# Designing an antibody against a SnoaL-like protein

The target is a SnoaL-like domain-containing protein. Its site combines helices, strands and loops, mixing nonpolar surface with charged side chains.

Target sequence: MSLYAKIKAAEDSRDVDAYLACLHDDFVFVRHQSGTEVTKAEWAPTVTAMMESSALEISKQRCLYENDDIMIEHQFMKFADGTSEAVLVVNHIKDGKIIRVETGATPIK

Starting antibody Fv: VH: QVQLQQPGAELVKPGASVKLSCKASGYTFTKNWMNWVKQRPGQGLEWIGNVYPKFNLYNYNEKFKNKATLTVDTSSSTAYMQLSSLTSDDSAFYYCVRGWIIALDYWGQGTLVTVSA VL: EIVMTQAAPSVPVTPGESVSISCRSSKSLLSEFGFTYLNWFLQRPGQSPQLLIYRISNRFSGVPDRFSGSGSETAFTLRTSRVEAEDVGVYYCMQSLEVPYTFGSGTKLELK

This is the structural model for those sequences.
């Protein structure tokens, strides 16, 4: 099963543990506006909250490219405040796990 | 029903260490964050840190990283916090609190730690 | 780290009045995913804190509907209508956007 397939399955079933198991121990999430890095331990509470909430919706999720080093996806997200974005997600891979995430987002009117 | 059981009080000497326990019941211990919060008598609240037991993910408030050590025992559904090199500034209530980052939803009754000679 | 400010250390009230308690954060609590992580707690005398409101305006289970929360990004208000004796205690705001999680200094609600 590809890493994209594992991540999509975890997100579709809202399985926090399956999602966290896909993250490398040295994982960082890059905040796209500031460039600051958030570690796995710092990021995991946010993921837990998002996975347990019905207010966040992901739709039209697609894998644009995947190899052993990188997986790129595009999706639409609707957030709890009613706003929506088209989101490009770049996942860097090490040892079969996501080690770094960078995003770009475009607001949808 | 979610319950977090803590000992009511601990009397300890300056310079010693103490290990506080928090026994959880009524929910899946390994799939929930456990938090620790300090409150000096008559004063405000300070978040110490948390743990996600299944993956042993830990976050510490920098203020407490050389004072507190968080551990868990998943077989007994018990969270622990060890406080080291105790001084009078460590005399406080210490709460364990269940929840993820959007809610600290269930609080233990707290353990009053008193550091005196 | 994010500083949470509750400017009023106490608010005296008469039973039956409405009251508002303010809280401000040193930076926006709005996440990249559209959630705003501002929570409110009540600590009654001699008790542990209890969750009242999470993510600005969501009442926790069992919290009376006379409690409501509002605000955006950096400025937040907890309101309780028709204050009752059981509402006496200290109210804390807390941000849970990023570690370390931080509390306001508290606002004590006192009956006149």
């Amino acid at each position: 099963m590809s890493l994209y397939a594992k991540i999509k399955a975890a997100e579709d079933s809202r399985d926090v543990d399956a999602y966290l198991a896909c993250l490398h121990d040295d994982f960082v999430f890059v905040r796209h506006q500031s460039g600051t890095e958030v570690t796995k331990a710092e990021w995991a509470p946010t993921v837990t909250a998002m996975m347990e909430s019905s207010a966040l919706e992901i739709s039209k999720q697609r894998c644009l490219y995947e190899n052993d080093d990188i997986m790129i996806e595009h999706q639409f997200m609707k957030f709890a405040d009613g706003t929506s974005e088209a989101v490009l997600v770049v996942n860097h891979i090490k040892d079969g796990k996501i080690i770094r995430v960078e995003t770009g987002a475009t607001p949808i009117k | 029903q979610v319950q977090l059981q803590q000992p009511g009080a601990e009397l300890v000497k300056p310079g010693a260490s103490v290990k506080l326990s928090c026994k959880a019941s009524g929910y899946t211990f390994t799939k929930n964050w456990m938090n620790w919060v300090k409150q000096r008598p008559g004063q405000g609240l300070e978040w110490i840190g948390n743990v996600y037991p299944k993956f042993n993910l830990y976050n510490y408030n920098e203020k407490f990283k050389n004072k507190a050590t968080l551990t868990v025992d998943t077989s007994s559904s018990t969270a622990y916090m060890q406080l080291s090199s105790l001084t009078s500034d460590d005399s406080a209530f210490y709460y364990c609190v269940r929840g993820w980052i959007i809610a600290l939803d269930y609080w233990g009754q707290g353990t009053l730690v008193t550091v005196s000679a | 780290e994010i500083v949470m400010t509750q400017a009023a250390p106490s608010v005296p009230v008469t039973p039956g009045e409405s009251v508002s308690i303010s809280c401000r954060s040193s930076k926006s609590l709005l996440s990249e995913f559209g959630f705003t992580y501002l929570n409110w707690f009540l600590q009654r005398p001699g008790q542990s804190p209890q969750l009242l409101i999470y993510r600005i305006s969501n009442r926790f289970s069992g919290v009376p509907d006379r409690f409501s929360g509002s605000g955006s990004e950096t400025a937040f208000t907890l309101r309780t209508s028709r204050v009752e004796a059981e509402d006496v205690g200290v109210y804390y705001c807390m941000q849970s956007l990023e570690v370390p999680y931080t509390f306001g200094s508290g606002t004590k609600l006192e009956l006149k």

H: and L: mark the antibody's heavy and light chains, each numbered sequentially; unprefixed residues belong to the target. Each mutant is compared with its parent, the best design so far. All structures and outcomes are computed predictions, untested by experiment.

## Mutant 1

Q: H:N59 hydrogen-bonds to the A41 backbone, and H:I102 rests against A49. Would discarding H:N59Y/H:I102D mean missing a better binder?

A: No, predicted binding falls sharply. No reliable pose emerges. Losing asparagine's hydrogen bond or placing charge against alanine could each be responsible.

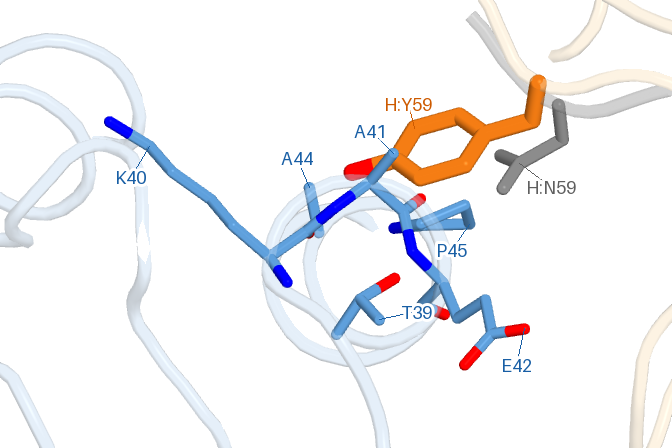
H:N59Y overlaid on the parent's pose near A41 and E42, with the old side chain gray, the new orange and target residues blue. Each close-up shows one of several predicted models, with close polar atoms joined by dashes; the description keeps to bonds found in a majority of the models.

## Mutant 2

Q: H:Y58 grazes A41, while L:G34 brushes F79, A80 and D81. Will H:Y58H/L:G34T engage the target more strongly?

A: No, less strongly in the prediction. H:H58 still grazes A41 and L:T34 settles against F79 and D81, so the contacts leave the decline unexplained.

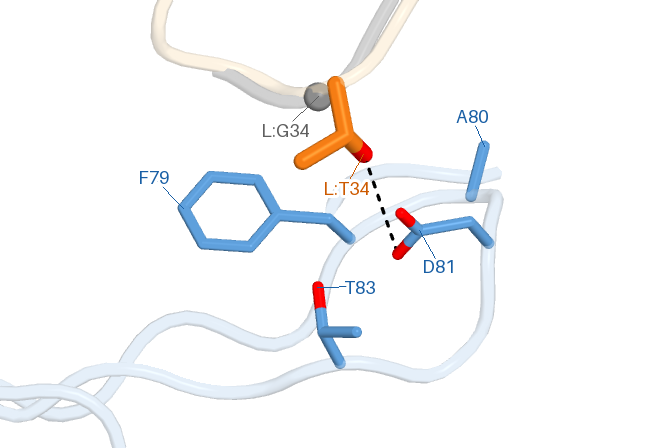
L:G34T beside F79, A80 and D81.

## Mutant 3

Q: H:K31 lies against D17, and L:G34 skims F79 through D81. Is H:K31Y/L:G34V affinity-enhancing, affinity-reducing or neutral?

A: Strongly affinity-reducing, as modelled. The antibody cannot be placed confidently. Removing positive charge near D17 may contribute, but neither swap is tested alone.

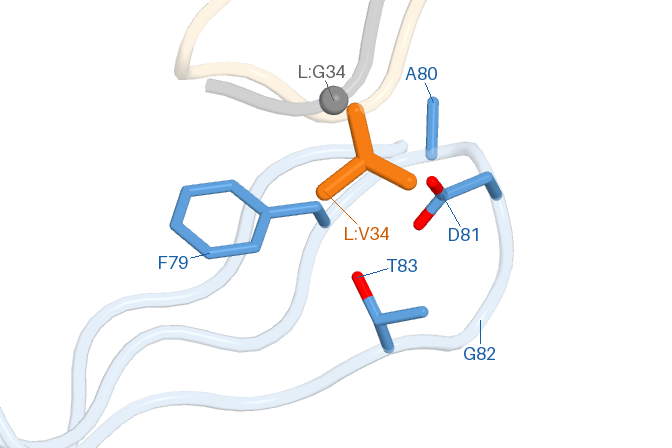
L:G34V overlaid on the parent's pose near F79, A80 and D81.

## Mutant 4

Q: H:Y58 lightly touches A41, and H:I102 contacts A49. Does H:Y58V/H:I102R outperform the parent?

A: No, it is predicted to underperform. The pose changes: H:R102 forms a salt bridge with D15, and H:V58 has no lasting contact. Arginine may suit the nonpolar surface at A49 poorly.

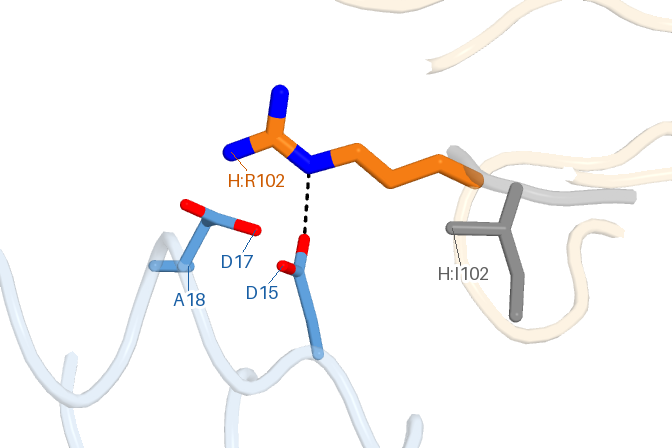
H:I102R near D15, D17 and A18, with the parent overlaid on the new pose.

## Mutant 5

Q: H:L57 leans on K40 and A41, while L:G34 skims F79 through D81. How would binding shift with H:L57R/L:G34Y?

A: It is expected to weaken greatly. No dependable pose is found. Arginine might repel K40, or tyrosine might crowd the light-chain loop.

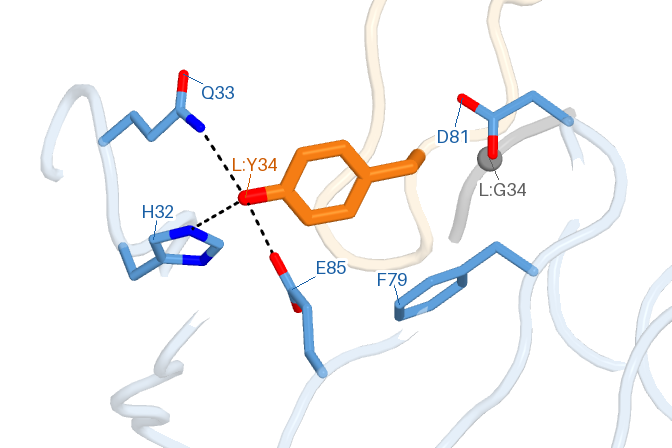
L:G34Y with H32, Q33, F79 and D81.

## Mutant 6

Q: H:L57 contacts K40 and A41, and L:R55 just reaches S53. Would dropping H:L57A/L:R55G sacrifice a better binder?

A: No, computed binding is far worse. The pose is uncertain, but alanine plausibly removes packing that leucine supplies.

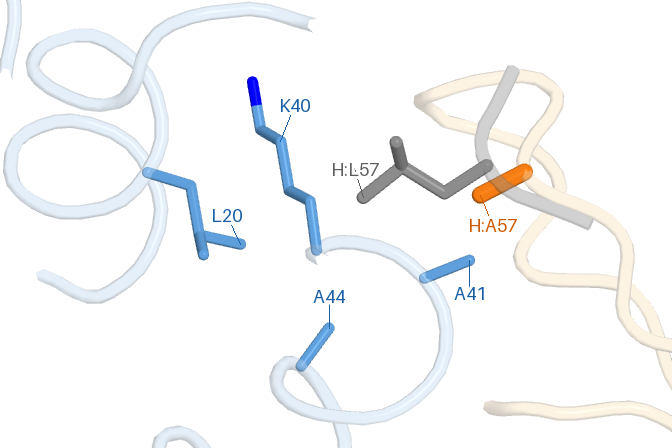
H:L57A near L20, K40 and A41.

## Mutant 7

Q: H:K54 forms a salt bridge with D17, while L:L97 has no persistent contact. Will H:K54Y/L:L97Y tighten the antibody's hold?

A: No, the predicted hold loosens. L:Y97 hydrogen-bonds to R31, but H:Y54 leaves D17, H:Y52 loses its packing with L20, and L:F35 loses A55. The new bond probably cannot repay those losses.

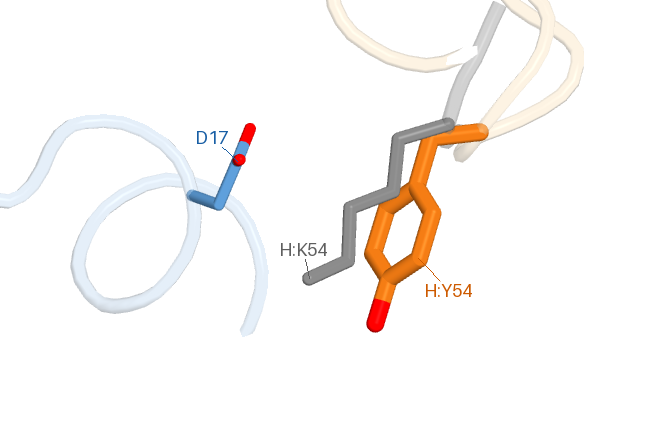
H:K54Y beside D17.

## Mutant 8

Q: L:F33 nestles among W43, T46, M50, M77 and F79; L:L97 lacks a steady partner. How would you categorise the effect of L:F33K/L:L97W on affinity?

A: As a large predicted reduction. No convincing pose results. Burying lysine's charge in that largely hydrophobic pocket is a likely cause, though tryptophan's bulk could contribute.

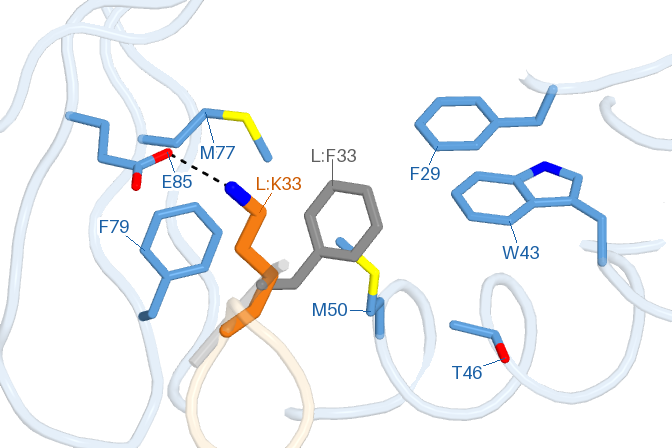
L:F33K with W43, M50, M77 and F79.

## Mutant 9

Q: H:N59 hydrogen-bonds to the A41 backbone, and L:V99 grazes E42. Is it fair to say H:N59Y/L:V99H beats the parent?

A: No, it falls far behind in the prediction. Both mutants carrying H:N59Y lack a trustworthy pose, suggesting, without isolating the swap, that compact asparagine fits better here.

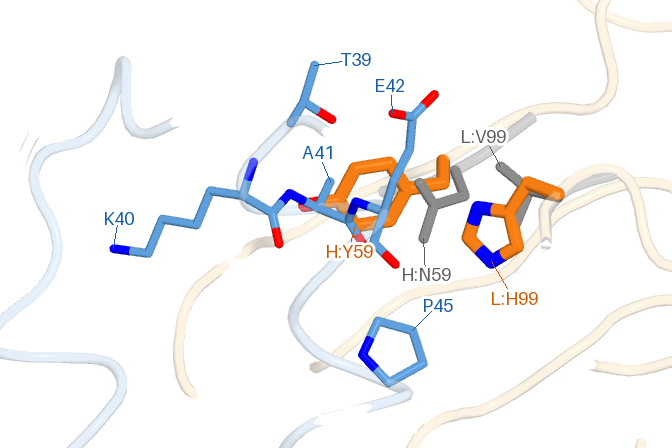
H:N59Y/L:V99H overlaid on the parent's pose near A41, E42 and P45.

## Mutant 10

Q: H:I101 and H:I102 both rest on A49. What would H:I101G/H:I102L do to binding?

A: Predicted binding strengthens, and this becomes the parent. The H:G101 backbone hydrogen-bonds to E52, while H:L102 spans P45, T46 and A49. Glycine's flexibility may let leucine lie along the helix, though their contributions cannot be separated.

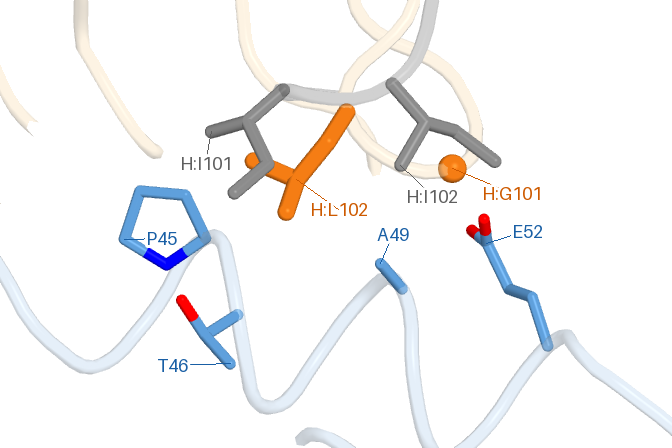
H:I101G/H:I102L beside P45, T46, A49 and E52.

## Mutant 11

Q: H:Y52 hydrogen-bonds to D17 and contacts L20; L:V99 now presses against E42. Would setting aside H:Y52N/L:V99F forfeit an improvement?

A: No, modelled binding is about the same, so the parent stays. H:N52 only grazes L20, and hydrogen bonds to T48 and E52 also disappear. L:F99 against E42 and P45, plus a backbone hydrogen bond between L:F33 and A80, may compensate.

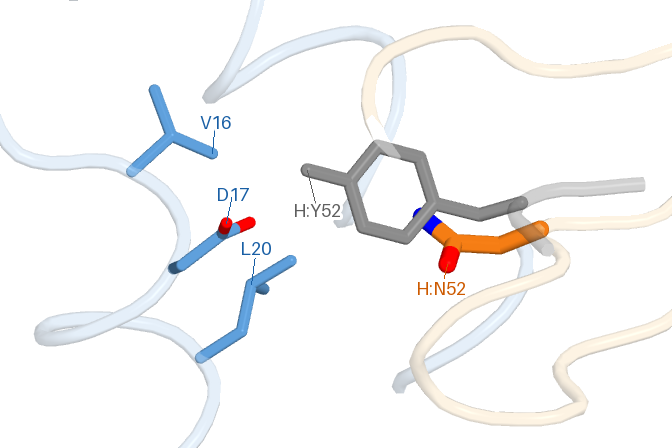
H:Y52N near V16, D17 and L20.

## Mutant 12

Q: L:Y37 sits against A49, and L:Y101 brushes P45. Will L:Y37G/L:Y101H engage the target more strongly?

A: No, about as strongly by prediction, and neither swap is kept. Both positions lose contact. L:F35 shifts from A55 and A80 to A49 and M50, perhaps filling the gap.

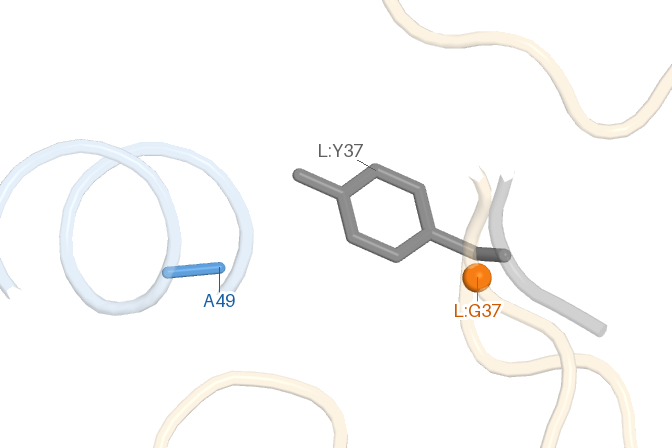
L:Y37G beside A49.

## Mutant 13

Q: The H:G101 backbone bonds to E52, and L:Y37 contacts A49. Does H:G101R/L:Y37R enhance, reduce or preserve affinity?

A: It greatly reduces computed affinity. H:R101 keeps the bond and lies against E52, but L:R37 merely skims T46 and A49. H:W33 loses T48, and L:E32 loses its packing with R31, suggesting that the arginines unsettle the wider interface.

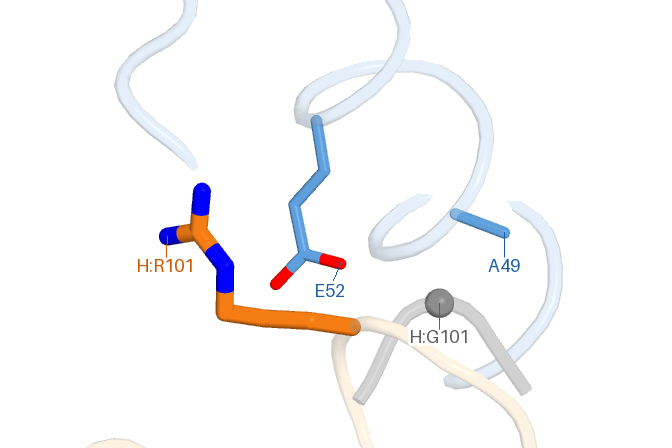
H:G101R near A49 and E52.

## Mutant 14

Q: H:Y52 engages D17 and L20, while H:L57 leans on K40. Does H:Y52H/H:L57F outperform the parent?

A: No, its predicted binding is much poorer. No reliable pose appears. Since another mutant tolerates replacing H:Y52, suspicion falls more on the bulky ring at H:F57.

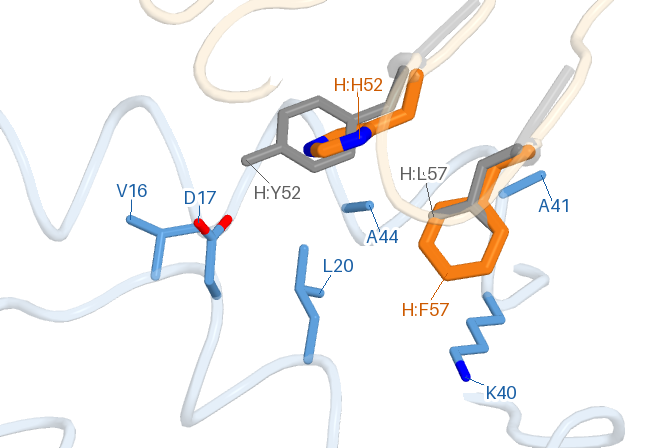
H:Y52H/H:L57F with D17, L20, K40 and A41.

## Mutant 15

Q: H:W33 covers A44, P45 and T48, hydrogen-bonding to the last; L:L97 grazes R31. How would binding respond to H:W33F/L:L97F?

A: It is predicted to strengthen, and both swaps carry forward. H:F33 retains A44 and P45, while L:F97 brushes R31 and E42. Hydrogen bonds to T48 and E52 go, but L:F35 gains M50 and the L:V99 backbone bonds to E42. The benefit may come from this resettling.

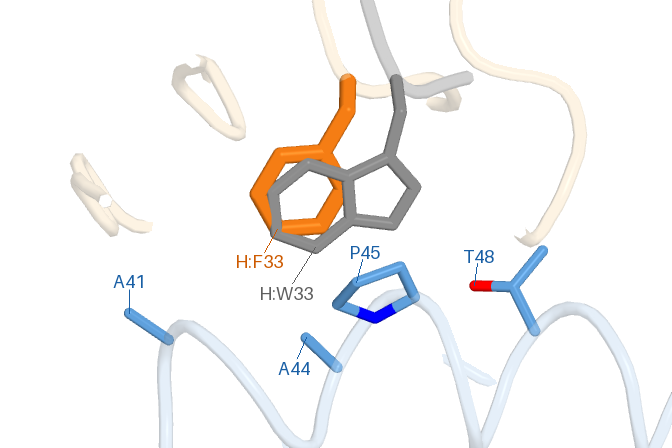
H:W33F beside A44, P45 and T48.

## Mutant 16

Q: L:S31 makes no lasting contact, and L:G34 skims F79 through D81. Would dropping L:S31D/L:G34P mean missing a better binder?

A: Yes, predicted binding improves, making this the parent. L:D31 forms a salt bridge with R31, L:P34 meets F79, and L:E32 gains F29, while L:F35 trades S53 and A80 for A55. Charge pairing may help, as may proline shaping the loop in a way threonine, valine and tyrosine cannot.

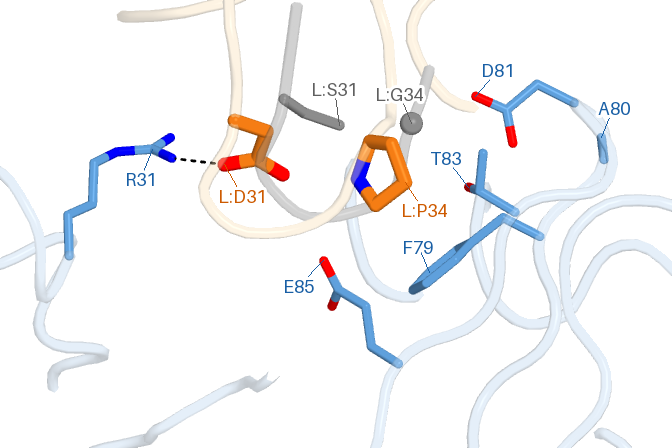
L:S31D/L:G34P near R31, F79 and A80.

## Mutant 17

Q: H:K31 now forms a salt bridge with D17, while L:T36 has no steady partner. Will H:K31S/L:T36L strengthen binding?

A: No, expected binding is similar, and the parent stays. H:S31 hydrogen-bonds to D17, perhaps standing in for the bridge, and L:L36 grazes T46 and M50. Light-chain contacts gained and lost elsewhere seem to balance.

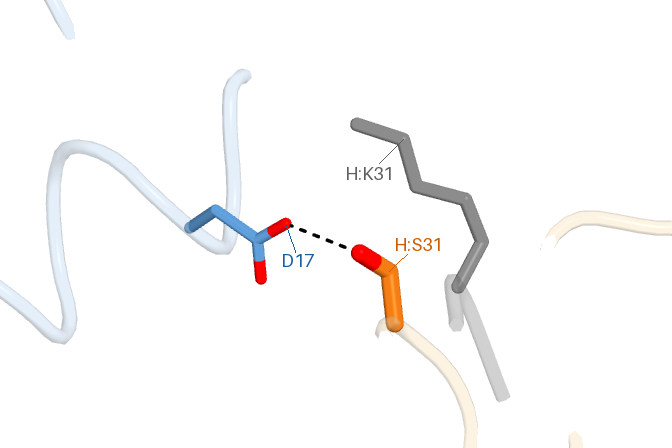
H:K31S beside D17.

## What this target wants

The best design is mutant 16, which carries H:W33F/H:I101G/H:I102L/L:S31D/L:G34P/L:L97F. It has a confidently modelled interface and is predicted to bind far better than the start.

Final sequence: VH: QVQLQQPGAELVKPGASVKLSCKASGYTFTKNFMNWVKQRPGQGLEWIGNVYPKFNLYNYNEKFKNKATLTVDTSSSTAYMQLSSLTSDDSAFYYCVRGWGLALDYWGQGTLVTVSA VL: EIVMTQAAPSVPVTPGESVSISCRSSKSLLDEFPFTYLNWFLQRPGQSPQLLIYRISNRFSGVPDRFSGSGSETAFTLRTSRVEAEDVGVYYCMQSFEVPYTFGSGTKLELK

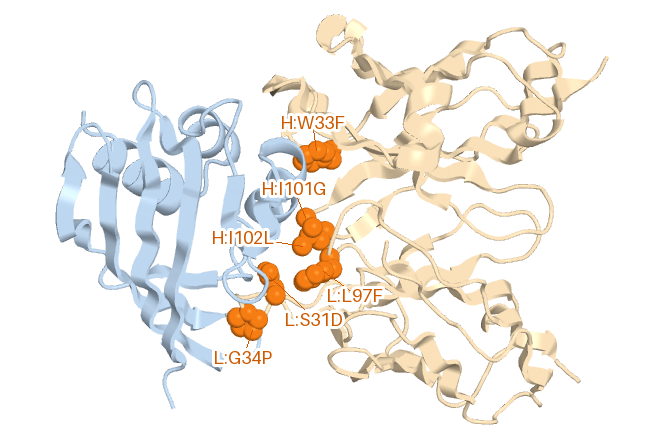
The final complex, with the target pale blue, the antibody pale orange and changed side chains as orange spheres.

Because every swap comes paired, preferences at single positions are inferences. On the light chain, the predictions favor aromatic L:F33 among F29, W43, M50, M77 and F79, supported by L:P34 and L:F35. Acidic L:D31 and L:E32 pair with R31, which L:F97 also contacts.

On the heavy chain, they favor nonpolar H:F33 and H:L102 along the helix from A44 to A49, with small, flexible H:G101. D17 takes positive or hydrogen-bonding partners in H:K31, H:Y52 and H:K54, while aromatic H:F55 covers L20 and A21. Around A41, medium-sized H:L57 and hydrogen-bonding H:N59 fare best.

The predictions argue against introducing charge at L:F33 or H:L102, placing arginines at both H:G101 and L:Y37, giving up the H:K54 salt bridge, enlarging H:N59 to tyrosine, and making H:L57 smaller, aromatic or charged.